# Recognizing a Mixed Aromatic and Charged Surface: A Nanobody against an Aldehyde-Activating Protein

The target is an aldehyde-activating protein from Alphaproteobacteria, possibly one domain of it. The binder is a nanobody, which grips mainly through its loops, CDR1 to CDR3.

Target sequence: MIDAPSNTHGQCHCGAVKFEGKGPVKGVDACHCATCRHLNGGPYMGVGFHNGITLTQSDALKWYESSAWARRGFCGECGTSLFYNLKGSAFTSVSSGCLDMPRGLTLSREYFIDEKPDFYDFSGERPRLTAAEAFASFQKLDAQKDDDND

Starting nanobody sequence: QVQLVESGGGSVQAGGSLRLSCAASGRTDRLRAMAWFRQAPGKERENVAVIFFKSGSTYYAESVKGRFTISRDNAKNTVYLQMNSLKPEDTAVYYCAAMEELGLFQGLGLAADYWGQGTQVTVSS

Residues are numbered sequentially along each chain. Nothing here was measured: the structures and the effects on binding all come from computation.

## The site

The target surface combines aromatic residues (Trp69, Tyr84, Phe91, Phe112, Phe135, Phe138) with charged ones (Arg37, Arg72, Asp114, Glu115, Asp142). Small alanines, including Ala131 and Ala132, lie between them. In the starting model, the binder's CDR2 covers the alanines and Phe135, while its long CDR3 reaches the aromatic residues and Arg72. Each candidate below carries two edits and is compared with the current lead, at first the starting design.

## Ser57 to Leu with Gly107 to Glu

Binder Ser57, in CDR2, lightly touches target Asp114 and Ala132. Gly107, in CDR3, grazes target Asp142. Incorporating Ser57 to Leu and Gly107 to Glu is predicted to reduce affinity greatly, so the current lead stays. The model cannot place the new side chains reliably. One plausible factor is the loss of a small polar group beside Asp114.

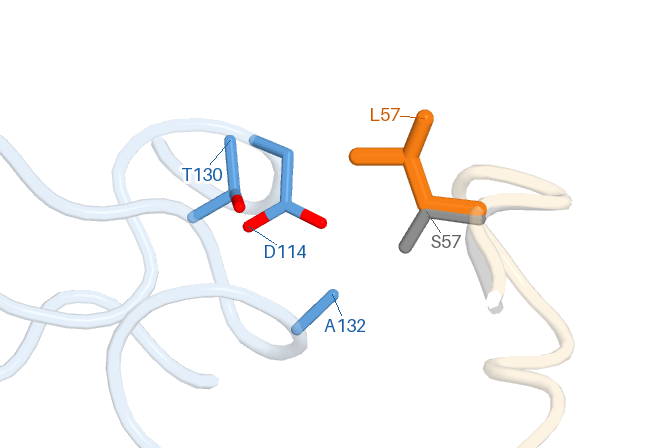
Ser57 to Leu near target Asp114, Thr130 and Ala132, with the old side chain gray, the new one orange and the target blue. Here and below, any dashes link polar atoms that lie close in one sampled model; the text goes by what most predictions agree on, which may be fewer bonds.

## Ser57 to Ile with Glu100 to Asp

Ser57 is edited again, now to Ile. Glu100 to Asp, in CDR3, shortens an acidic side chain that only brushes target Thr35. Flag on this pair: a large predicted affinity loss. The lead is unchanged. With no dependable placement, the contacts cannot explain the result, though Ile, like Leu, removes the hydroxyl at position 57.

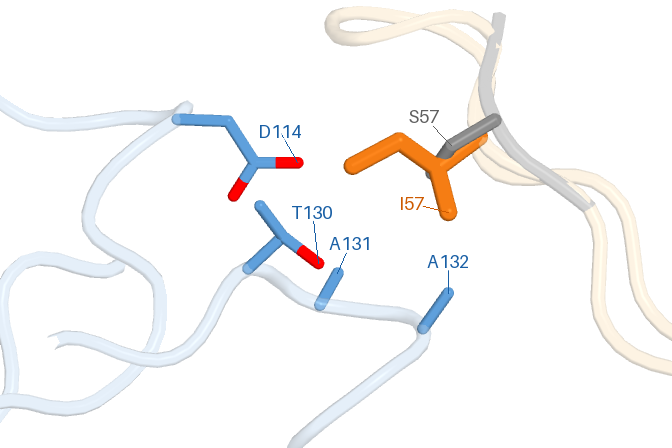
Ser57 to Ile, laid onto the earlier design's pose, near target Asp114, Thr130, Ala131 and Ala132.

## Ser57 to Ala with Phe105 to Thr

Ala is the smallest replacement yet for Ser57. In CDR3, Phe105 packs against target His50, Phe91, Phe138 and Leu141, and here becomes Thr. The candidate merits attention because it is predicted to impair binding, plainly rather than drastically; the lead holds. Thr105 makes only slight contact with Trp69, Leu86 and Phe138, and neighboring Ser55 loses its hydrogen bond to Asp114. Losing the aromatic ring probably contributes.

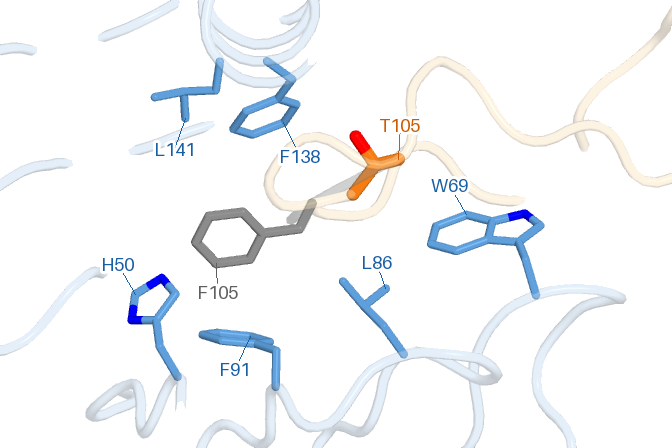
Phe105 to Thr near target His50, Trp69, Leu86, Phe91, Phe138 and Leu141.

## Tyr59 to Ile with Gly107 to Lys

Binder Tyr59, in CDR2, packs on target Ala136. It becomes Ile, while Gly107, beside Asp142, becomes Lys. Candidate versus current lead, predicted binding: advantage to the lead, which is retained. Ile59 packs on Ala132 and Phe135 instead, and Lys107 still only grazes Asp142. Binder Asn47 even gains a hydrogen bond to Gln139, so the contacts do not explain the loss.

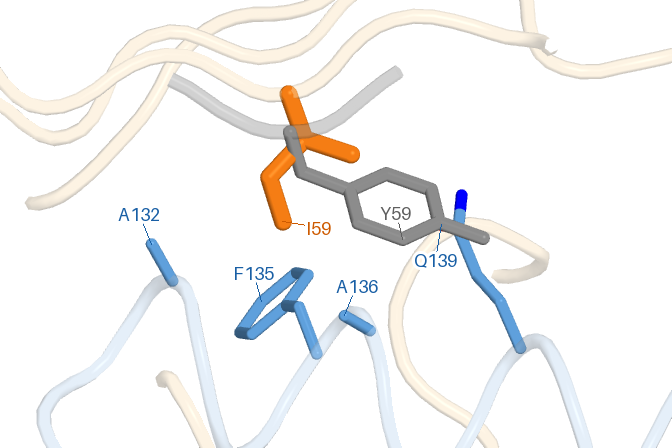
Tyr59 to Ile near target Ala132, Phe135, Ala136 and Gln139.

## Phe52 to Tyr with Leu104 to Gln

Phe52, in CDR2, packs on target Ala131, Ala132 and Phe135. Leu104, in CDR3, packs among Cys31, Tyr44, Tyr84 and Tyr111, and its backbone hydrogen-bonds to Tyr84. Incorporating Tyr52 and Gln104 is predicted to reduce affinity, and the lead stays. Tyr52 no longer packs on Phe135; Gln104 keeps Cys31 and Tyr84, adds Cys36, and loses the other two tyrosines. The reduced packing may matter, but the two edits cannot be separated.

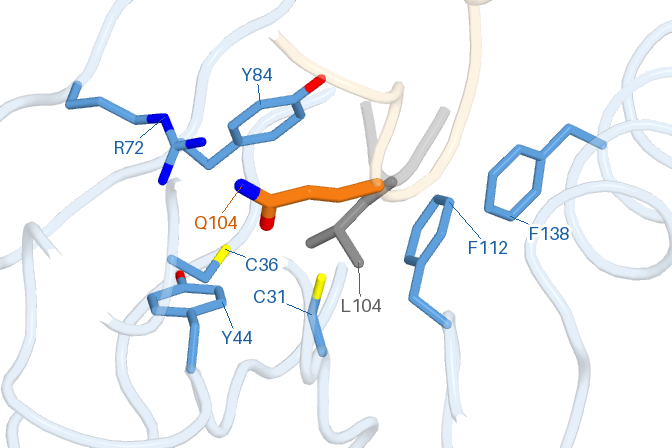
Leu104 to Gln near target Cys31, Cys36, Tyr44, Arg72, Tyr84, Phe112 and Phe138.

## Gly103 to Asp with Leu104 to Asp

These adjacent CDR3 edits put two acidic side chains where Gly103 lightly meets target Trp69, Tyr84, Phe112 and Phe138, and where Leu104 packs among the tyrosines. Flag on the double Asp edit: a large predicted affinity loss, with the lead kept. The new side chains have no trustworthy placement. Two added negative charges in a largely aromatic area are a likely burden.

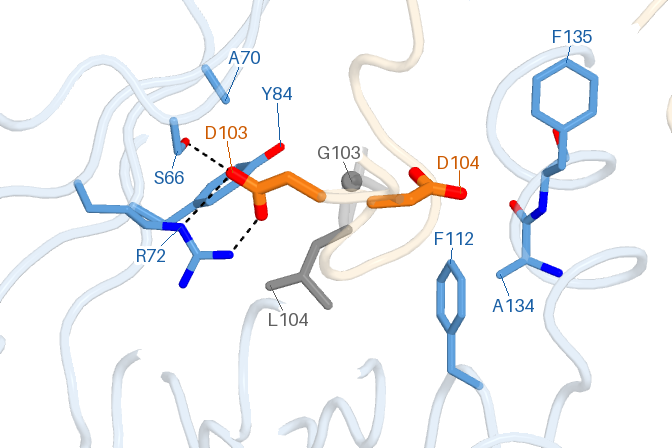
Gly103 to Asp and Leu104 to Asp near target Ser66, Ala70, Arg72, Tyr84, Phe112, Ala134 and Phe135.

## Tyr59 to Ile with Gly103 to Leu

Tyr59 to Ile returns, this time with Gly103 to Leu, which adds a side chain where there was none. The candidate is instructive because it is predicted to impair binding severely; the lead remains. The whole pose shifts. Leu103 packs on Trp69 and binder Arg30 gains hydrogen bonds to Tyr64 and the backbone of Ser66, but Leu104 loses its backbone hydrogen bond to Tyr84. Added bulk at position 103 may force the shift.

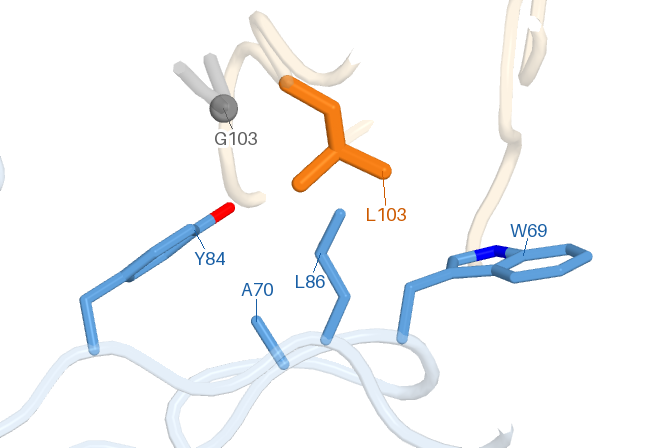
Gly103 to Leu near target Trp69, Ala70, Tyr84 and Leu86.

## Glu101 to Ile with Leu104 to Met

Glu101 is the charged anchor of CDR3: it forms a salt bridge with target Arg72, hydrogen-bonds to Ser66 and Ser67, and packs on Thr35, Ser67 and Trp69. It becomes Ile, while Leu104 becomes Met. Candidate versus current lead, predicted binding: advantage to the lead, which stays. Met104 keeps all of Leu104's contacts, but Ile101 keeps only the packing on Ser67 and Trp69. An uncharged side chain cannot replace the salt bridge, a probable cause of the loss.

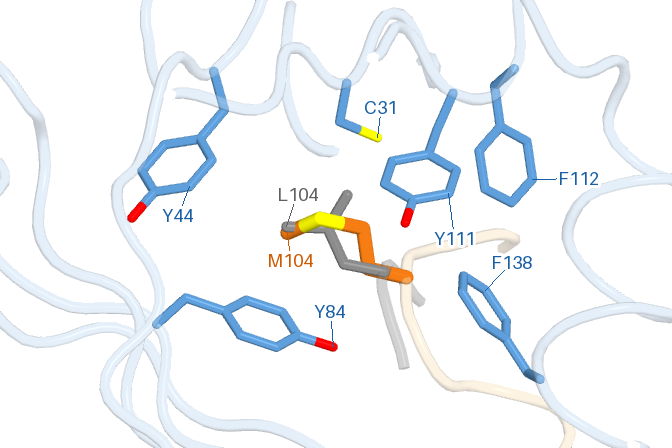
Leu104 to Met near target Cys31, Tyr44, Tyr84, Tyr111, Phe112 and Phe138.

## Leu104 to Phe with Gly107 to Asn

Leu104 now becomes aromatic, and Gly107 becomes a neutral polar residue near Asp142. Incorporating Phe104 and Asn107 is predicted to leave affinity about the same, so neither edit is carried forward. Phe104 keeps Leu104's packing and adds Phe138, but its backbone hydrogen bond to Tyr84 disappears, and Glu101 no longer packs on Thr35 or Trp69. These gains and losses may offset each other.

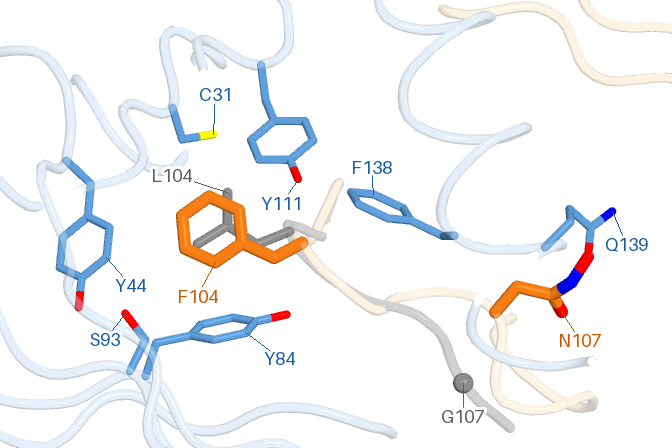
Leu104 to Phe and Gly107 to Asn near target Cys31, Tyr44, Tyr84, Ser93, Tyr111, Phe138 and Gln139.

## Lys54 to Glu with Leu102 to Thr

Binder Lys54, in CDR2, packs on target Glu115 but also sits near Arg37, which has the same charge. Leu102, in CDR3, packs on Phe112. They become Glu and Thr. Flag on this pair: a predicted affinity gain. Both edits are carried forward in a new lead. Glu54 forms a salt bridge with Arg37 and packs on Ala34 and Glu115, while Thr102 still packs on Phe112. Replacing repulsion with attraction at Arg37 is the likeliest benefit, though Thr102 arrived with it.

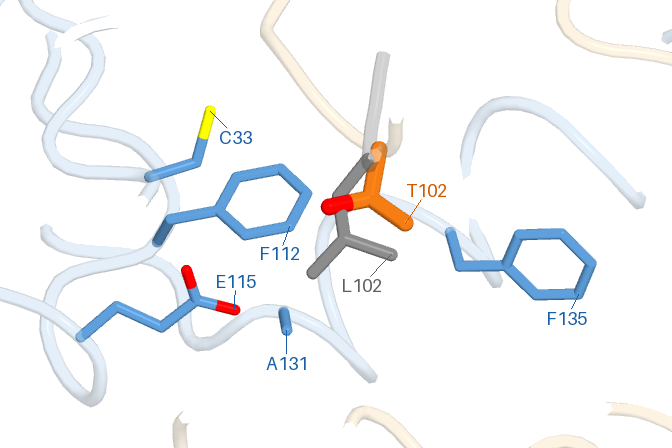
Leu102 to Thr near target Cys33, Phe112, Glu115, Ala131 and Phe135.

## Arg32 to Met with Glu101 to Leu

Arg32, in CDR1, lightly touches target Ala34, Thr35 and His38, and becomes Met. Glu101, still bound to Arg72 and the two serines, becomes Leu. The candidate is informative because it is predicted to impair binding strongly; the lead is unchanged. No reliable placement emerges for either new residue. Losing the charge that pairs with Arg72 is a reasonable suspect.

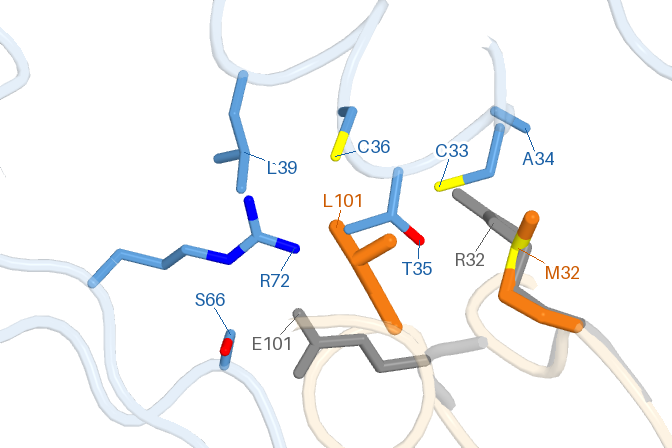
Arg32 to Met and Glu101 to Leu, laid onto the earlier design's pose, near target Cys33, Ala34, Thr35, Cys36, Leu39, Ser66 and Arg72.

## Tyr59 to Met with Phe105 to Leu

In the current lead, Tyr59 packs on target Ala132, Phe135 and Ala136, and Phe105 on Trp69, Tyr84 and Phe138. They become Met and Leu. Candidate versus current lead, predicted binding: a large advantage to the lead, which stays. Met59 keeps every listed packing contact of Tyr59. Leu105 keeps Tyr84 and gains Phe91, but loses Trp69 and Phe138. The missing aromatic ring at 105 may contribute.

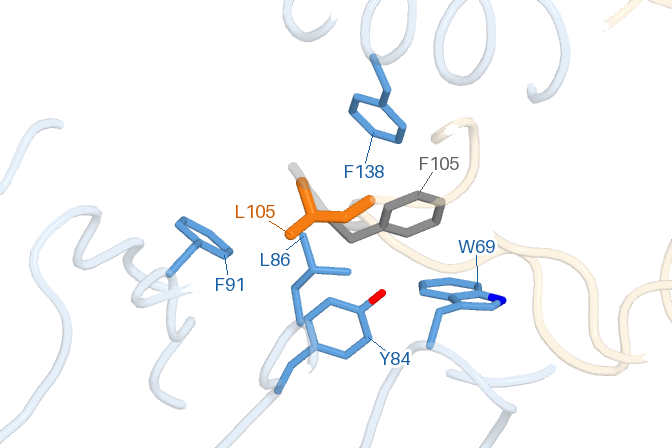
Phe105 to Leu near target Trp69, Tyr84, Leu86, Phe91 and Phe138.

## Phe52 to Asn with Thr58 to Asn

Phe52 now packs on target Phe112, Ala131 and Phe135; its CDR2 neighbor Thr58 only touches Ala132. Both become Asn. Incorporating them is predicted to reduce affinity greatly, and the lead holds. Asn52 gains a hydrogen bond to Glu115 but keeps only Ala131 as a packing partner, and Asn58 changes little. The polar contact probably does not repay the lost aromatic packing.

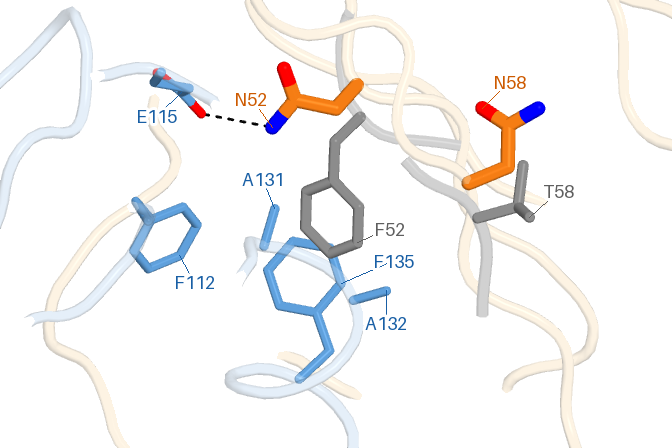
Phe52 to Asn and Thr58 to Asn near target Phe112, Glu115, Ala131, Ala132 and Phe135.

## Ser57 to Thr with Glu101 to Phe

Ser57's side chain now hydrogen-bonds to the backbone of target Ala132. Thr keeps a hydroxyl there but adds bulk, while Phe replaces the charged Glu101. Flag on this pair: a large predicted affinity loss, and the lead stays. Neither new side chain is placed reliably. Removing the partner of Arg72 is again a likely factor; Thr57's own effect remains unknown.

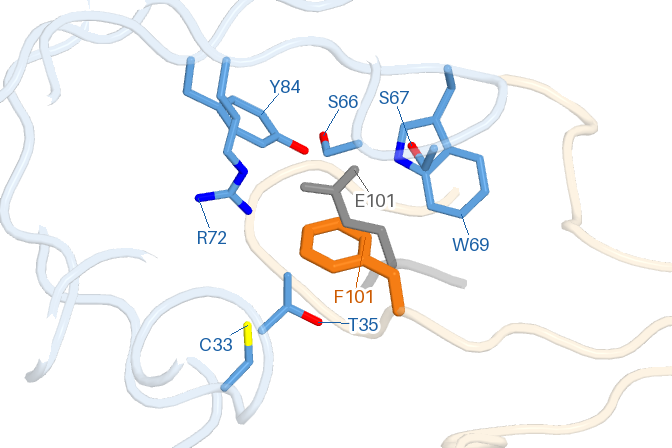
Glu101 to Phe near target Cys33, Thr35, Ser66, Ser67, Trp69, Arg72 and Tyr84.

## Phe105 to Tyr with Leu108 to Gly

Phe105 becomes Tyr, keeping an aromatic ring, and Leu108, which packs on target Phe138, becomes Gly. The candidate is useful because it is predicted to barely move binding; it is about level with the lead, which is retained. Tyr105 only lightly touches Tyr84 and Phe138, Gly108 brushes Asp142, and binder Met99 gains packing on Trp69. The thinner contacts would suggest a loss, so they do not explain the tie.

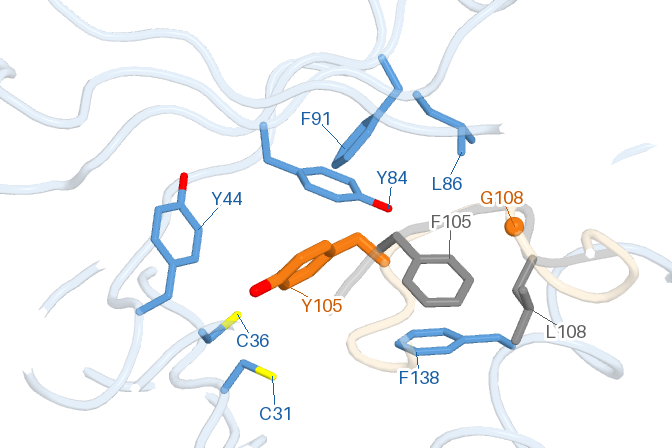
Phe105 to Tyr and Leu108 to Gly near target Cys31, Cys36, Tyr44, Tyr84, Leu86, Phe91 and Phe138.

## Leu104 to Pro with Leu110 to Arg

Leu104 now packs on target Tyr111 and keeps its backbone hydrogen bond to Tyr84. Leu110, farther along CDR3, barely reaches Gln139. They become Pro and Arg. Candidate versus current lead, predicted binding: advantage to the candidate, and both edits join the new lead. Pro104 packs on Cys31, Cys36 and Tyr84, and Arg110 forms a salt bridge with Asp142. That charge pairing may help, but neither edit is tested alone.

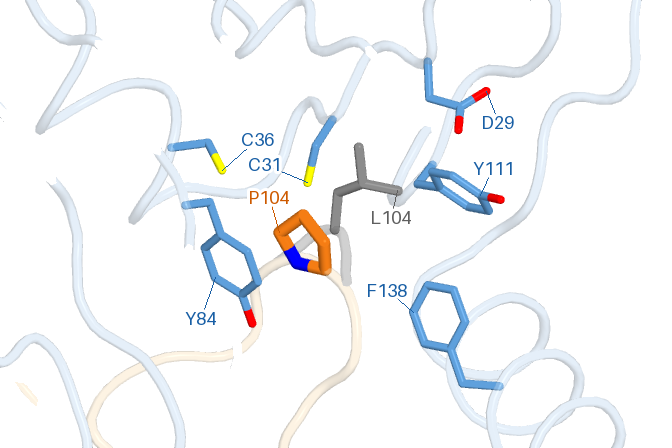
Leu104 to Pro near target Asp29, Cys31, Cys36, Tyr84, Tyr111 and Phe138.

## Gln106 to Phe with Leu108 to Pro

Gln106 packs on target Phe112 and Phe135, and Leu108 on Leu86 and Asp142. They become Phe and Pro. Incorporating both is predicted to boost affinity, and both are carried forward. Phe106 packs on Trp69 and Phe135, Pro108 on Phe135 and Gln139, and Arg110 gains packing on Trp69. An aromatic side chain suits these aromatic neighbors, though Pro108 shares any credit.

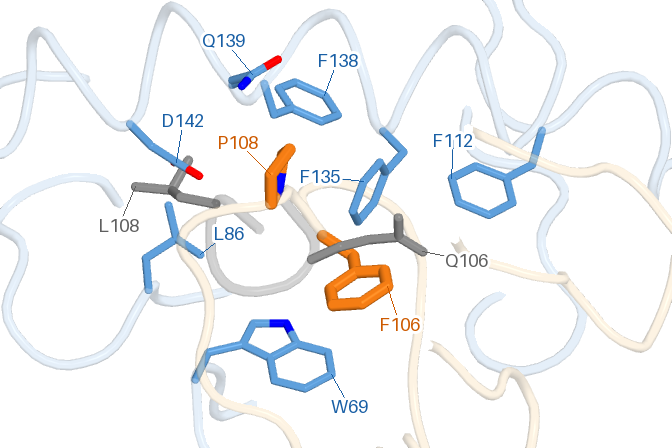
Gln106 to Phe and Leu108 to Pro near target Trp69, Leu86, Phe112, Phe135, Phe138, Gln139 and Asp142.

## Phe52 to Leu with Tyr59 to Ser

Phe52 packs on target Phe112, Ala131, Ala132 and Phe135. Tyr59 packs on Ala132, Phe135 and Ala136 and hydrogen-bonds to Gln139. They become Leu and Ser. Flag on this pair: a large predicted affinity loss, leaving the lead in place. Leu52 keeps only Phe112 and Ala131, and Ser59 only Ala132. The smaller side chains probably leave Phe135 poorly covered.

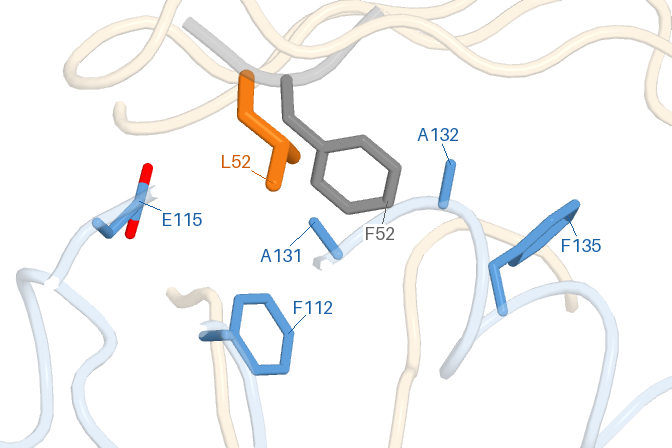
Phe52 to Leu near target Phe112, Glu115, Ala131, Ala132 and Phe135.

## The final design

The best design is the lead carrying Glu54, Thr102, Pro104, Phe106, Pro108 and Arg110. It is predicted to bind far better than the starting nanobody, with a confidently modelled interface.

Final nanobody sequence: QVQLVESGGGSVQAGGSLRLSCAASGRTDRLRAMAWFRQAPGKERENVAVIFFESGSTYYAESVKGRFTISRDNAKNTVYLQMNSLKPEDTAVYYCAAMEETGPFFGPGRAADYWGQGTQVTVSS

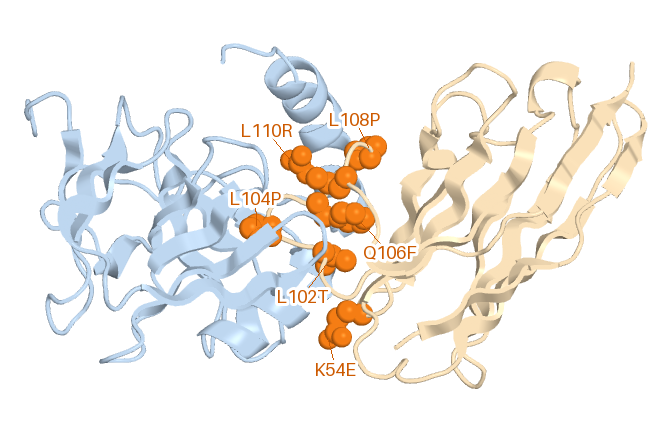
The whole final complex, with the target pale blue, the binder pale orange and the side chains that differ from the start shown as orange spheres.

## What this target wants from a binder

The predictions favor an acidic residue at each of two basic points on the target. Binder Glu101 pairs with Arg72 and hydrogen-bonds to Ser66 and Ser67; Ile, Leu and Phe there all appear in losing pairs. Glu54 pairs with Arg37, and is preferable to a Lys that faces like charge.

They also favor aromatic side chains over the target's aromatic and alanine surface. Phe52 covers Phe112, Ala131, Ala132 and Phe135, and no pair replacing it with Tyr, Asn or Leu holds its ground. Tyr59 is best kept: Ile, Met and Ser all come with losses, even where packing survives. At 105, Phe meets Tyr84, Leu86, Phe91 and Phe138; Tyr comes with a tie, Thr and Leu with losses. Phe106 adds contact with Trp69 and Phe135.

Small residues matter too. Ser57 hydrogen-bonds to Asp114 and the backbone of Ala132, and each of its replacements accompanies a loss. Gly103 is best left without a side chain, since Asp and Leu both coincide with large losses. Position 104 is more permissive: Pro sits in the best design and Phe in a tie, while Gln, Met and Asp fall in losing pairs. Pro108 and Arg110 belong to winning pairs, although Arg110's salt bridge with Asp142 is absent from the final contacts, where it packs on Trp69 and Leu86.

The predictions advise against giving up the charge at 101, trimming the aromatic residues at 52 and 105, or adding bulk at 57 and 103. Because the edits came in pairs, these remain leanings about single positions, not proofs.